Substitutions in a minibinder against a metallo-beta-lactamase domain protein

A helical methionine, flanked in the binding site by aromatic and arginine side chains, marks this surface of a metallo-beta-lactamase domain-containing protein from Pseudomonadota. All structures here, and all verdicts on whether binding rises, falls or holds, come from computation rather than measurement.

Target sequence: MFRNRIPFVGQADSGRWIQALDVLLKFDATTIVPGHGPLSGEARKDMQQTRDYLVYLRATMGEAARNLEPFEEAYQAADWSRFEKLPLFRVANRMNAYNTYLLMEHESK

Starting minibinder, 91 residues: HSLHEKLARVLRERPRAVEALLSLLARQMEEAAEVVRRDGSEEALIRALDRHADEFEDALEKSGLSPSQRSTMQLAFSRAAKNVYRYYFGQ

The predicted pose of the binder on its target:
Amino acid sequence: MFRNRIPFVGQADSGRWIQALDVLLKFDATTIVPGHGPLSGEARKDMQQTRDYLVYLRATMGEAARNLEPFEEAYQAADWSRFEKLPLFRVANRMNAYNTYLLMEHESK
Amino acid sequence: HSLHEKLARVLRERPRAVEALLSLLARQMEEAAEVVRRDGSEEALIRALDRHADEFEDALEKSGLSPSQRSTMQLAFSRAAKNVYRYYFGQ
Repeated sequence: MFRNRIPFVGQADSGRWIQALDVLLKFDATTIVPGHGPLSGEARKDMQQTRDYLVYLRATMGEAARNLEPFEEAYQAADWSRFEKLPLFRVANRMNAYNTYLLMEHESK
Repeated sequence: HSLHEKLARVLRERPRAVEALLSLLARQMEEAAEVVRRDGSEEALIRALDRHADEFEDALEKSGLSPSQRSTMQLAFSRAAKNVYRYYFGQ
């Protein structure tokens, strides 16, 4: 099923999520499991988009947390143009970024 | 500060504005749940939540809240929308 939308991202370790997506994307590129075909083009694009989004959240909010920049200033400064037209962006993005900021703040100790 | 603590603070600072926004939020989540019960479609819920997000942001712009207070209210909207979405579709 096509997902093509902003996922809800909590404070759970999104690094593990990225690792899982990397495994699945690599599996599709190098091996076909008996009884299963490769990922559909839509599923691959969705997984890649989700991975890129999680990486972007961690890069932007992590840099801000490490530099002790207040969340609101970091959020306003970040470029969301790549993701802002996706369904659920306005619903979820600020909370996703906030959760990622808190996660990265904890990791930067 | 937790979202709960941030929301409690904004409510103390601007009780009427926050109460109006929370009433709007509650109505919006009830409407979203009704969309799912009637249609059953994840796509329909997503469209409803996106429309509600626009309405809520418009209400925030008219609320007189500061940028920081509005940010807190947006987080509250996101939490409520996530809860409705997870209840019906598990994500």

Binder helix 3 lies along the target loop carrying L88, R90 and V91, while helix 4 reaches target F8, R94, M95 and Y98. Substitutions are always in the binder, and each mutant is compared with the parent, the best design so far.

Mutant 1, D to V at position 54 with L to V at position 75, is predicted to be neutral. Binder V54 gives up a salt bridge to target R90. The shorter V75 keeps target R94 and M95 but loses Y98, which gains a hydrogen bond from binder K6, perhaps in compensation. The starting design remains the parent.

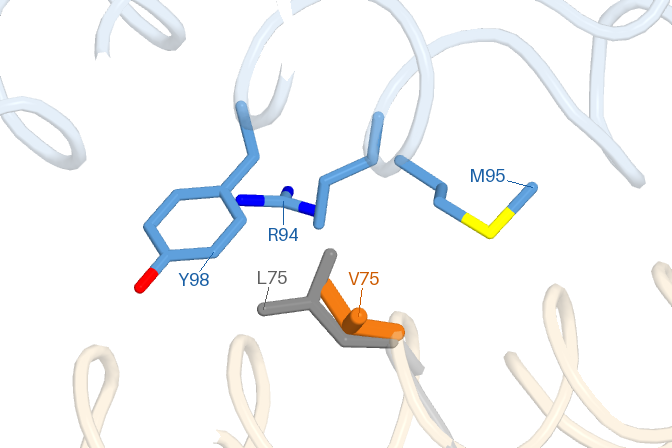
L to V at position 75, with the old side chain gray, the new one orange and target R94, M95 and Y98 blue. Throughout, dashed lines are the polar contacts of just the one model drawn; the description keeps to bonds found in a majority of the models.

Mutant 2 combines L to G at position 49, F to M at position 77 and S to I at position 78. Predicted affinity falls steeply, and no reliable complex emerges. In the parent, L49 covers target L88, F77 covers target V91, and S78 hydrogen-bonds to the V91 backbone beside target M95. Lost hydrophobic cover and crowding at position 78 are both plausible causes.

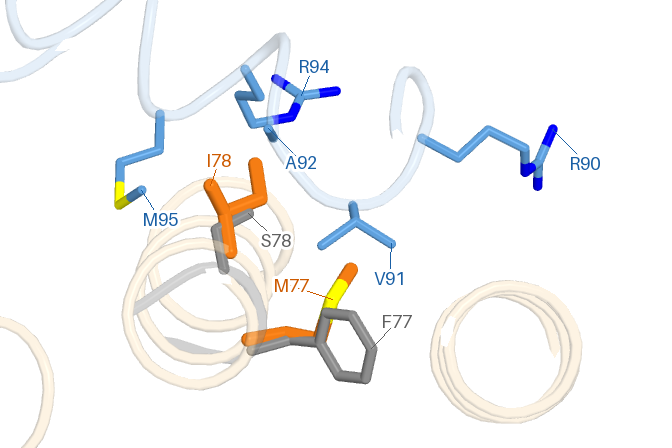
S to I at position 78 and F to M at position 77, overlaid on the parent's pose near target V91 and M95.

Mutant 3, L to F at position 75 with S to V at position 78, is far inferior by the score. Its placement is uncertain. Both substitutions add bulk where helix 4 meets target M95, and valine cannot make the serine's hydrogen bond.

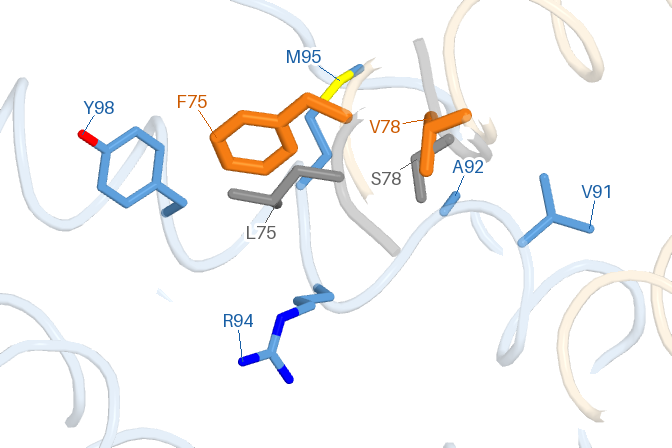
L to F at position 75 and S to V at position 78, with target V91, M95 and Y98.

Mutant 4, S to D at position 71 with S to Y at position 78, is predicted to be strongly deleterious. It has no dependable pose. Binder S71 hydrogen-bonds to target E72 and R94 in the parent, so aspartate may be repelled by E72, while the tyrosine ring may not fit the serine's space.

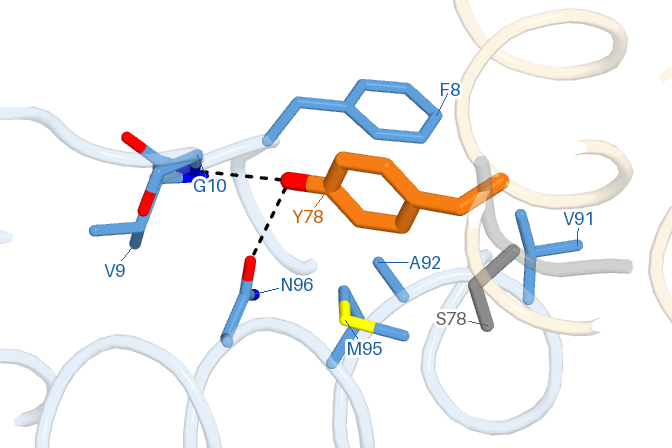
S to Y at position 78, with target F8, V91 and M95.

Mutant 5, H to W at position 1 with S to I at position 78, is predicted to bind much worse. Again the docking is unresolved. Binder H1 holds target Y98 through a backbone hydrogen bond, which tryptophan could in principle keep, so suspicion falls on position 78.

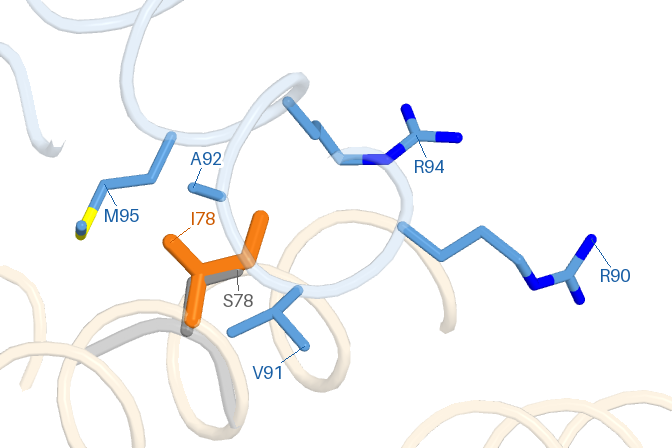
S to I at position 78, overlaid on the parent's pose near target V91, A92 and M95.

Mutant 6, S to T at position 2 with L to I at position 75, is predicted to bind better. Neither residue at loop position 2 makes a lasting target contact, and I75 touches target R94, M95 and Y98 as leucine does. Its different branching may fit that patch more snugly, though the contacts do not explain the gain. This becomes the parent.

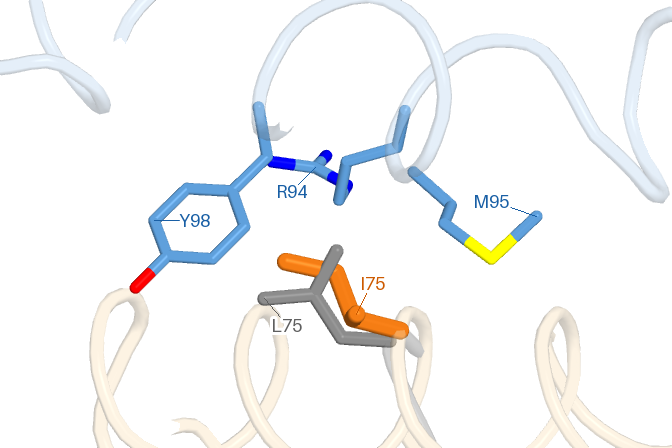
L to I at position 75, with target R94, M95 and Y98.

Mutant 7 carries K to L at position 6 and S to R at position 78, and the modelled interface deteriorates severely. No trustworthy pose remains. Binder K6, in helix 1, only grazes target Y98 in the parent. The likelier problem is a long cation at position 78, close to target R90 and R94.

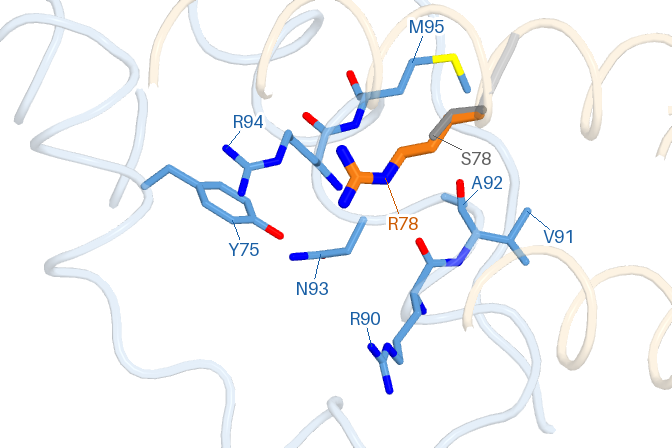
S to R at position 78, overlaid on the parent's pose near target R90, V91, R94 and M95.

Mutant 8, I to V at position 75 with R to E at position 86, is far inferior by the score. One carbon shorter, V75 retains target R94 but loses M95 and Y98. Binder E86 brushes target F8, whereas the arginine has no regular partner. Lost packing may matter, but valine is tolerated in mutant 1, so the charge reversal may contribute too.

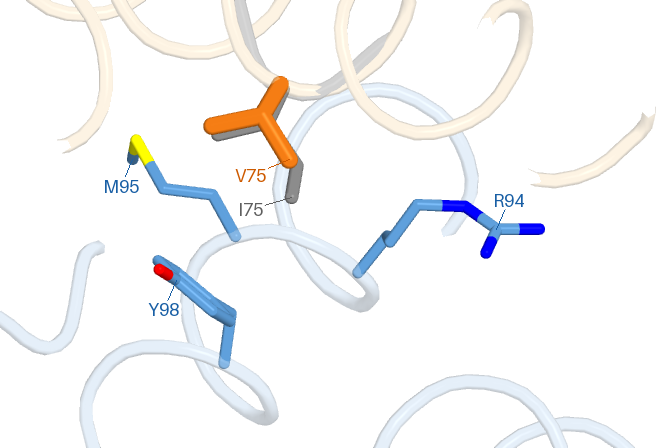
I to V at position 75, with target R94, M95 and Y98.

In mutant 9, Q to G at position 74 with R to Q at position 79, predicted affinity falls sharply. Glycine loses a hydrogen bond to the target R90 backbone and most contact with R94, and may loosen helix 4. Binder Q79 settles against target M95. Elsewhere, binder E57 switches its salt bridge from target R90 to R94 and binder L49 leaves target L88, suggesting a shifted interface.

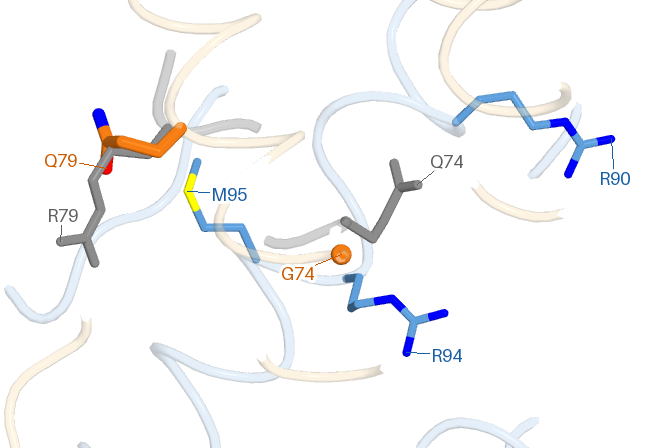
Q to G at position 74 and R to Q at position 79, with target R90, R94 and M95.

Mutant 10 has S to L at position 71, I to S at position 75 and R to M at position 79, and is predicted to be highly deleterious. It cannot be placed reliably. Leucine cannot supply the hydrogen bonds to target E72 and R94, and serine probably covers target M95 and Y98 poorly.

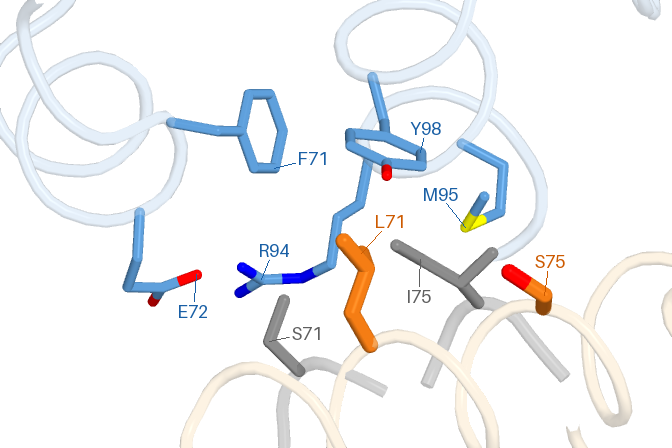
S to L at position 71 and I to S at position 75, with target E72, R94, M95 and Y98.

Mutant 11, S to K at position 78 with Q to H at position 91, is predicted to bind far worse. The binder adopts another pose, in which neither new residue steadily touches the target. Since its terminal Q91 only skims target R5 in the parent, lysine at the close-fitting position 78 is the more probable cause.

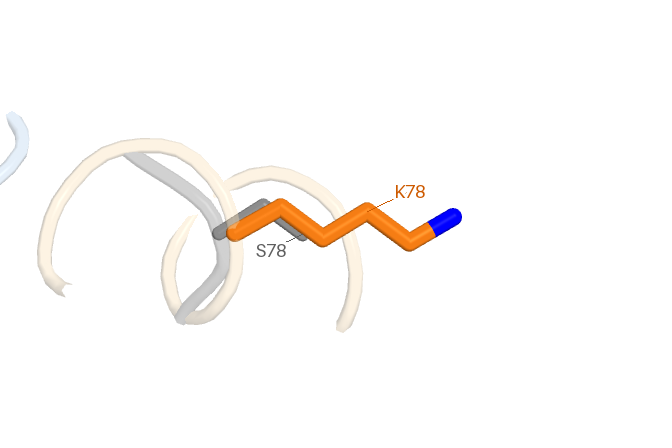
S to K at position 78, with the parent overlaid on the mutant's pose.

With mutant 12, D to E at position 54 and K to A at position 82, the modelled interface improves. Binder E54 rests on target R90 without the earlier salt bridge, and A82 keeps target F8 while releasing M95. A salt bridge from binder E42 to target R3 also disappears, so the contacts offer no clear explanation. Both new residues favor helices, and removing a lysine may suit this arginine-rich surface. Both are carried forward.

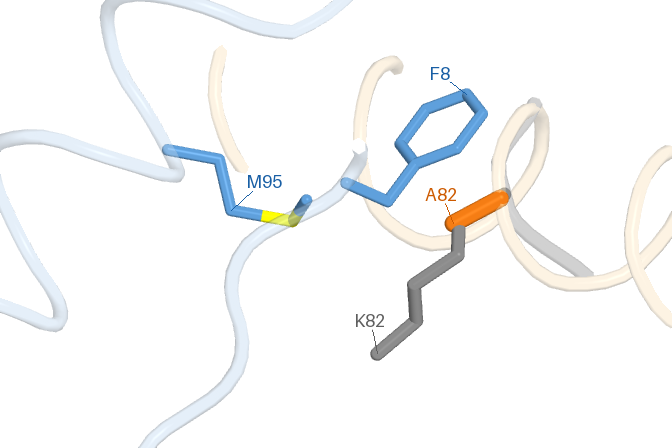
K to A at position 82, with target F8 and M95.

Mutant 13, V to I at position 10 with A to P at position 82, is greatly inferior by the score. No convincing complex forms. Binder V10 has no stable target contact in the parent, whereas A82 sits against target F8. Proline lacks the amide hydrogen a helix needs and probably distorts helix 4 there.

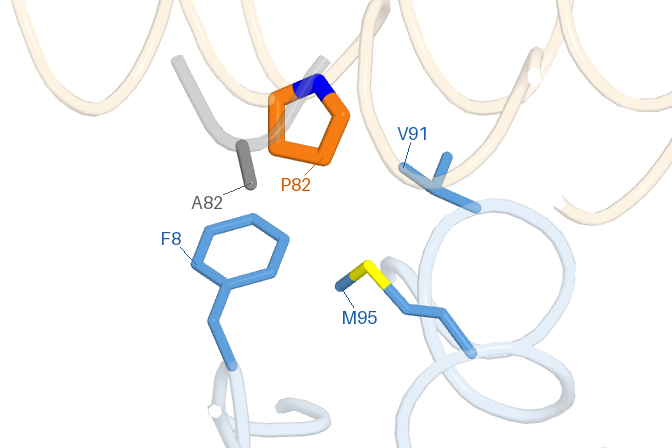
A to P at position 82, with target F8, V91 and M95.

Mutant 14 combines M to L at position 73, S to G at position 78 and Q to N at position 91, and is predicted to be beneficial. Neither L73 nor N91 engages the target steadily. G78 gives up the serine's hydrogen bond and lightly touches target F8, V91 and M95. Meanwhile, binder A81 gains packing against target F8, binder A82 reaches target M95, and binder Q74 moves its hydrogen bond from the target R90 backbone to R94. Glycine may let helix 4 sit closer, although its effect is not isolated. This mutant is the new parent.

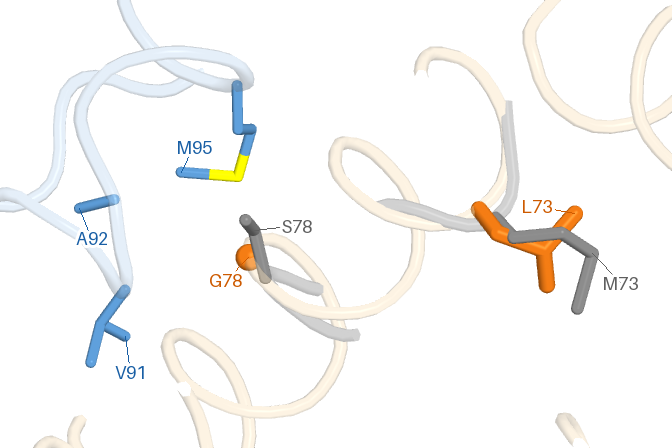
S to G at position 78 and M to L at position 73, with target V91, A92 and M95.

Mutant 15, R to Q at position 79 with Y to F at position 85, leaves predicted affinity about level. Binder Q79 meets target M95 more fully than arginine does. F85 stays on target F8 and trades a hydrogen bond to target R5 for packing, suggesting that the hydroxyl is dispensable. The parent is kept.

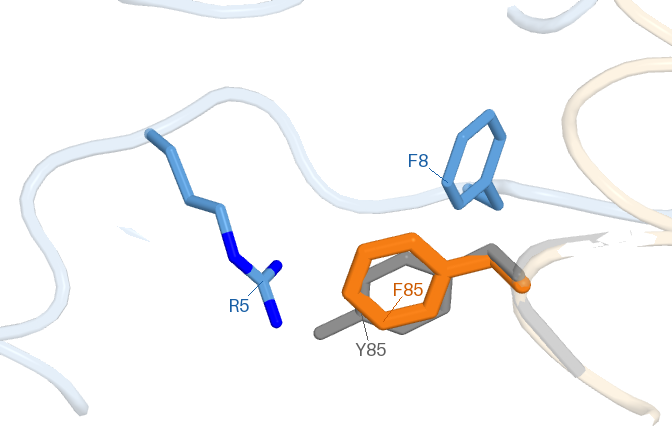
Y to F at position 85, with target R5 and F8.

In mutant 16, E to W at position 57 with I to W at position 75, the modelled interface deteriorates badly. W57 lies against target R90 but forfeits the salt bridge, while W75 keeps target M95 and Y98 and loses R94. Binder H1, A53 and S71 also lose contacts, as though the large rings prop the surfaces apart.

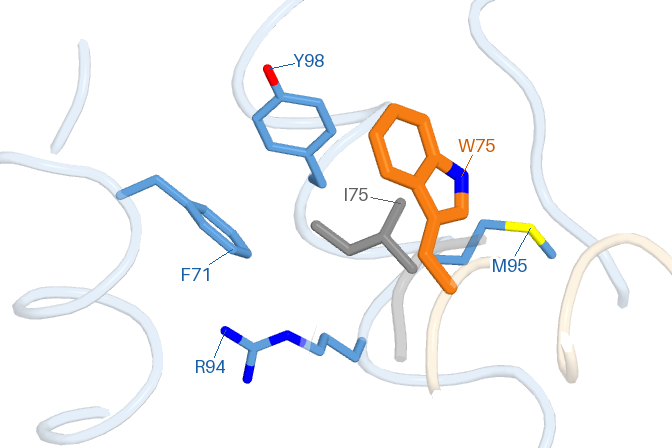
I to W at position 75, with target F71, R94, M95 and Y98.

Mutant 17 has E to D at position 54, E to R at position 57 and Y to L at position 85, and is predicted to bind worse. D54 restores a salt bridge to target R90, but R57 replaces another with a like charge nearby. L85 touches target F8 and L88 without the hydrogen bond to R5, and binder A81 and A82 lose target F8 and M95, respectively. Repulsion and looser packing could both contribute.

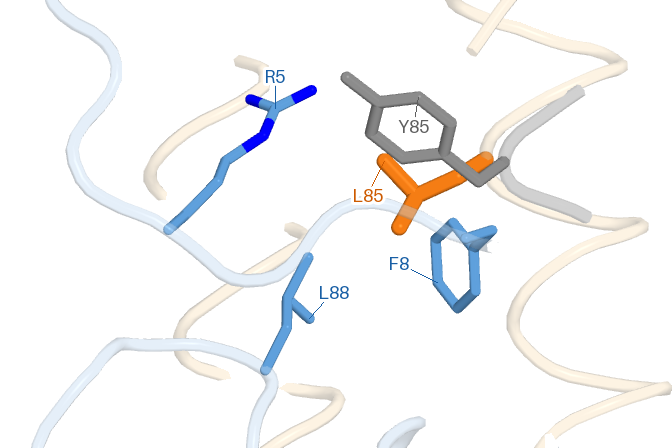
Y to L at position 85, with target R5, F8 and L88.

Mutant 18, L to R at position 22 with R to Q at position 79, is predicted to be neutral and is not retained. Position 22, in helix 2, has no persistent target contact either way, and Q79 again leans on target M95. Its presence in two neutral mutants suggests that the loss in mutant 9 comes mainly from removing binder Q74.

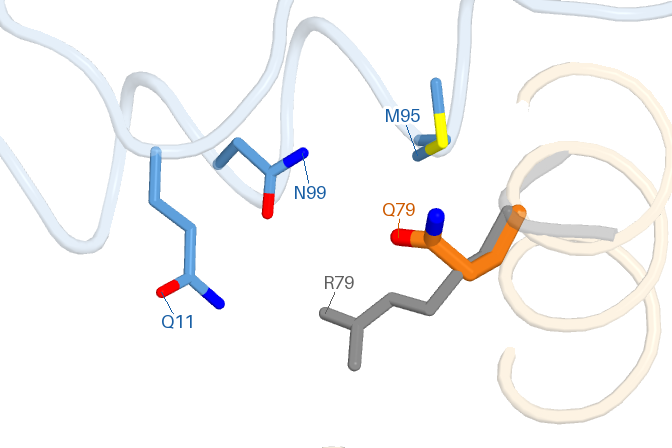
R to Q at position 79, with target Q11, M95 and N99.

The best design is mutant 14, predicted to bind far better than the start. It carries T2, E54, L73, I75, G78, A82 and N91.

Final sequence: HTLHEKLARVLRERPRAVEALLSLLARQMEEAAEVVRRDGSEEALIRALDRHAEEFEDALEKSGLSPSQRSTLQIAFGRAAANVYRYYFGN

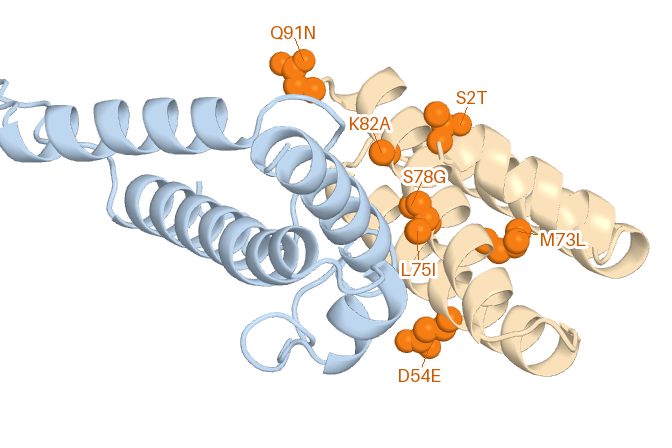
The final complex, with the target pale blue, the binder pale orange and side chains that differ from the start as orange spheres.

The predictions favor a binder whose helix 4 presents small residues, G78, A81 and A82, to the hydrophobic surface of target F8, V91 and M95. Around them, they favor a medium aliphatic side chain at position 75, with isoleucine in the best design, an aromatic ring at position 85 beside target R5 and F8, and polar S71 and Q74 to hydrogen-bond with target R94. Hydrophobic binder L49 and F77 cover target L88 and V91. An acid at position 57 pairs with target R90, whereas the salt bridge from position 54 appears optional.

The predictions most consistently disfavor anything larger than serine at position 78. They also argue against proline at position 82, glycine at position 74, aromatic or small polar residues at position 75, and positive charge facing target R90. Every mutant carries several substitutions, so each of these single-position preferences remains an inference.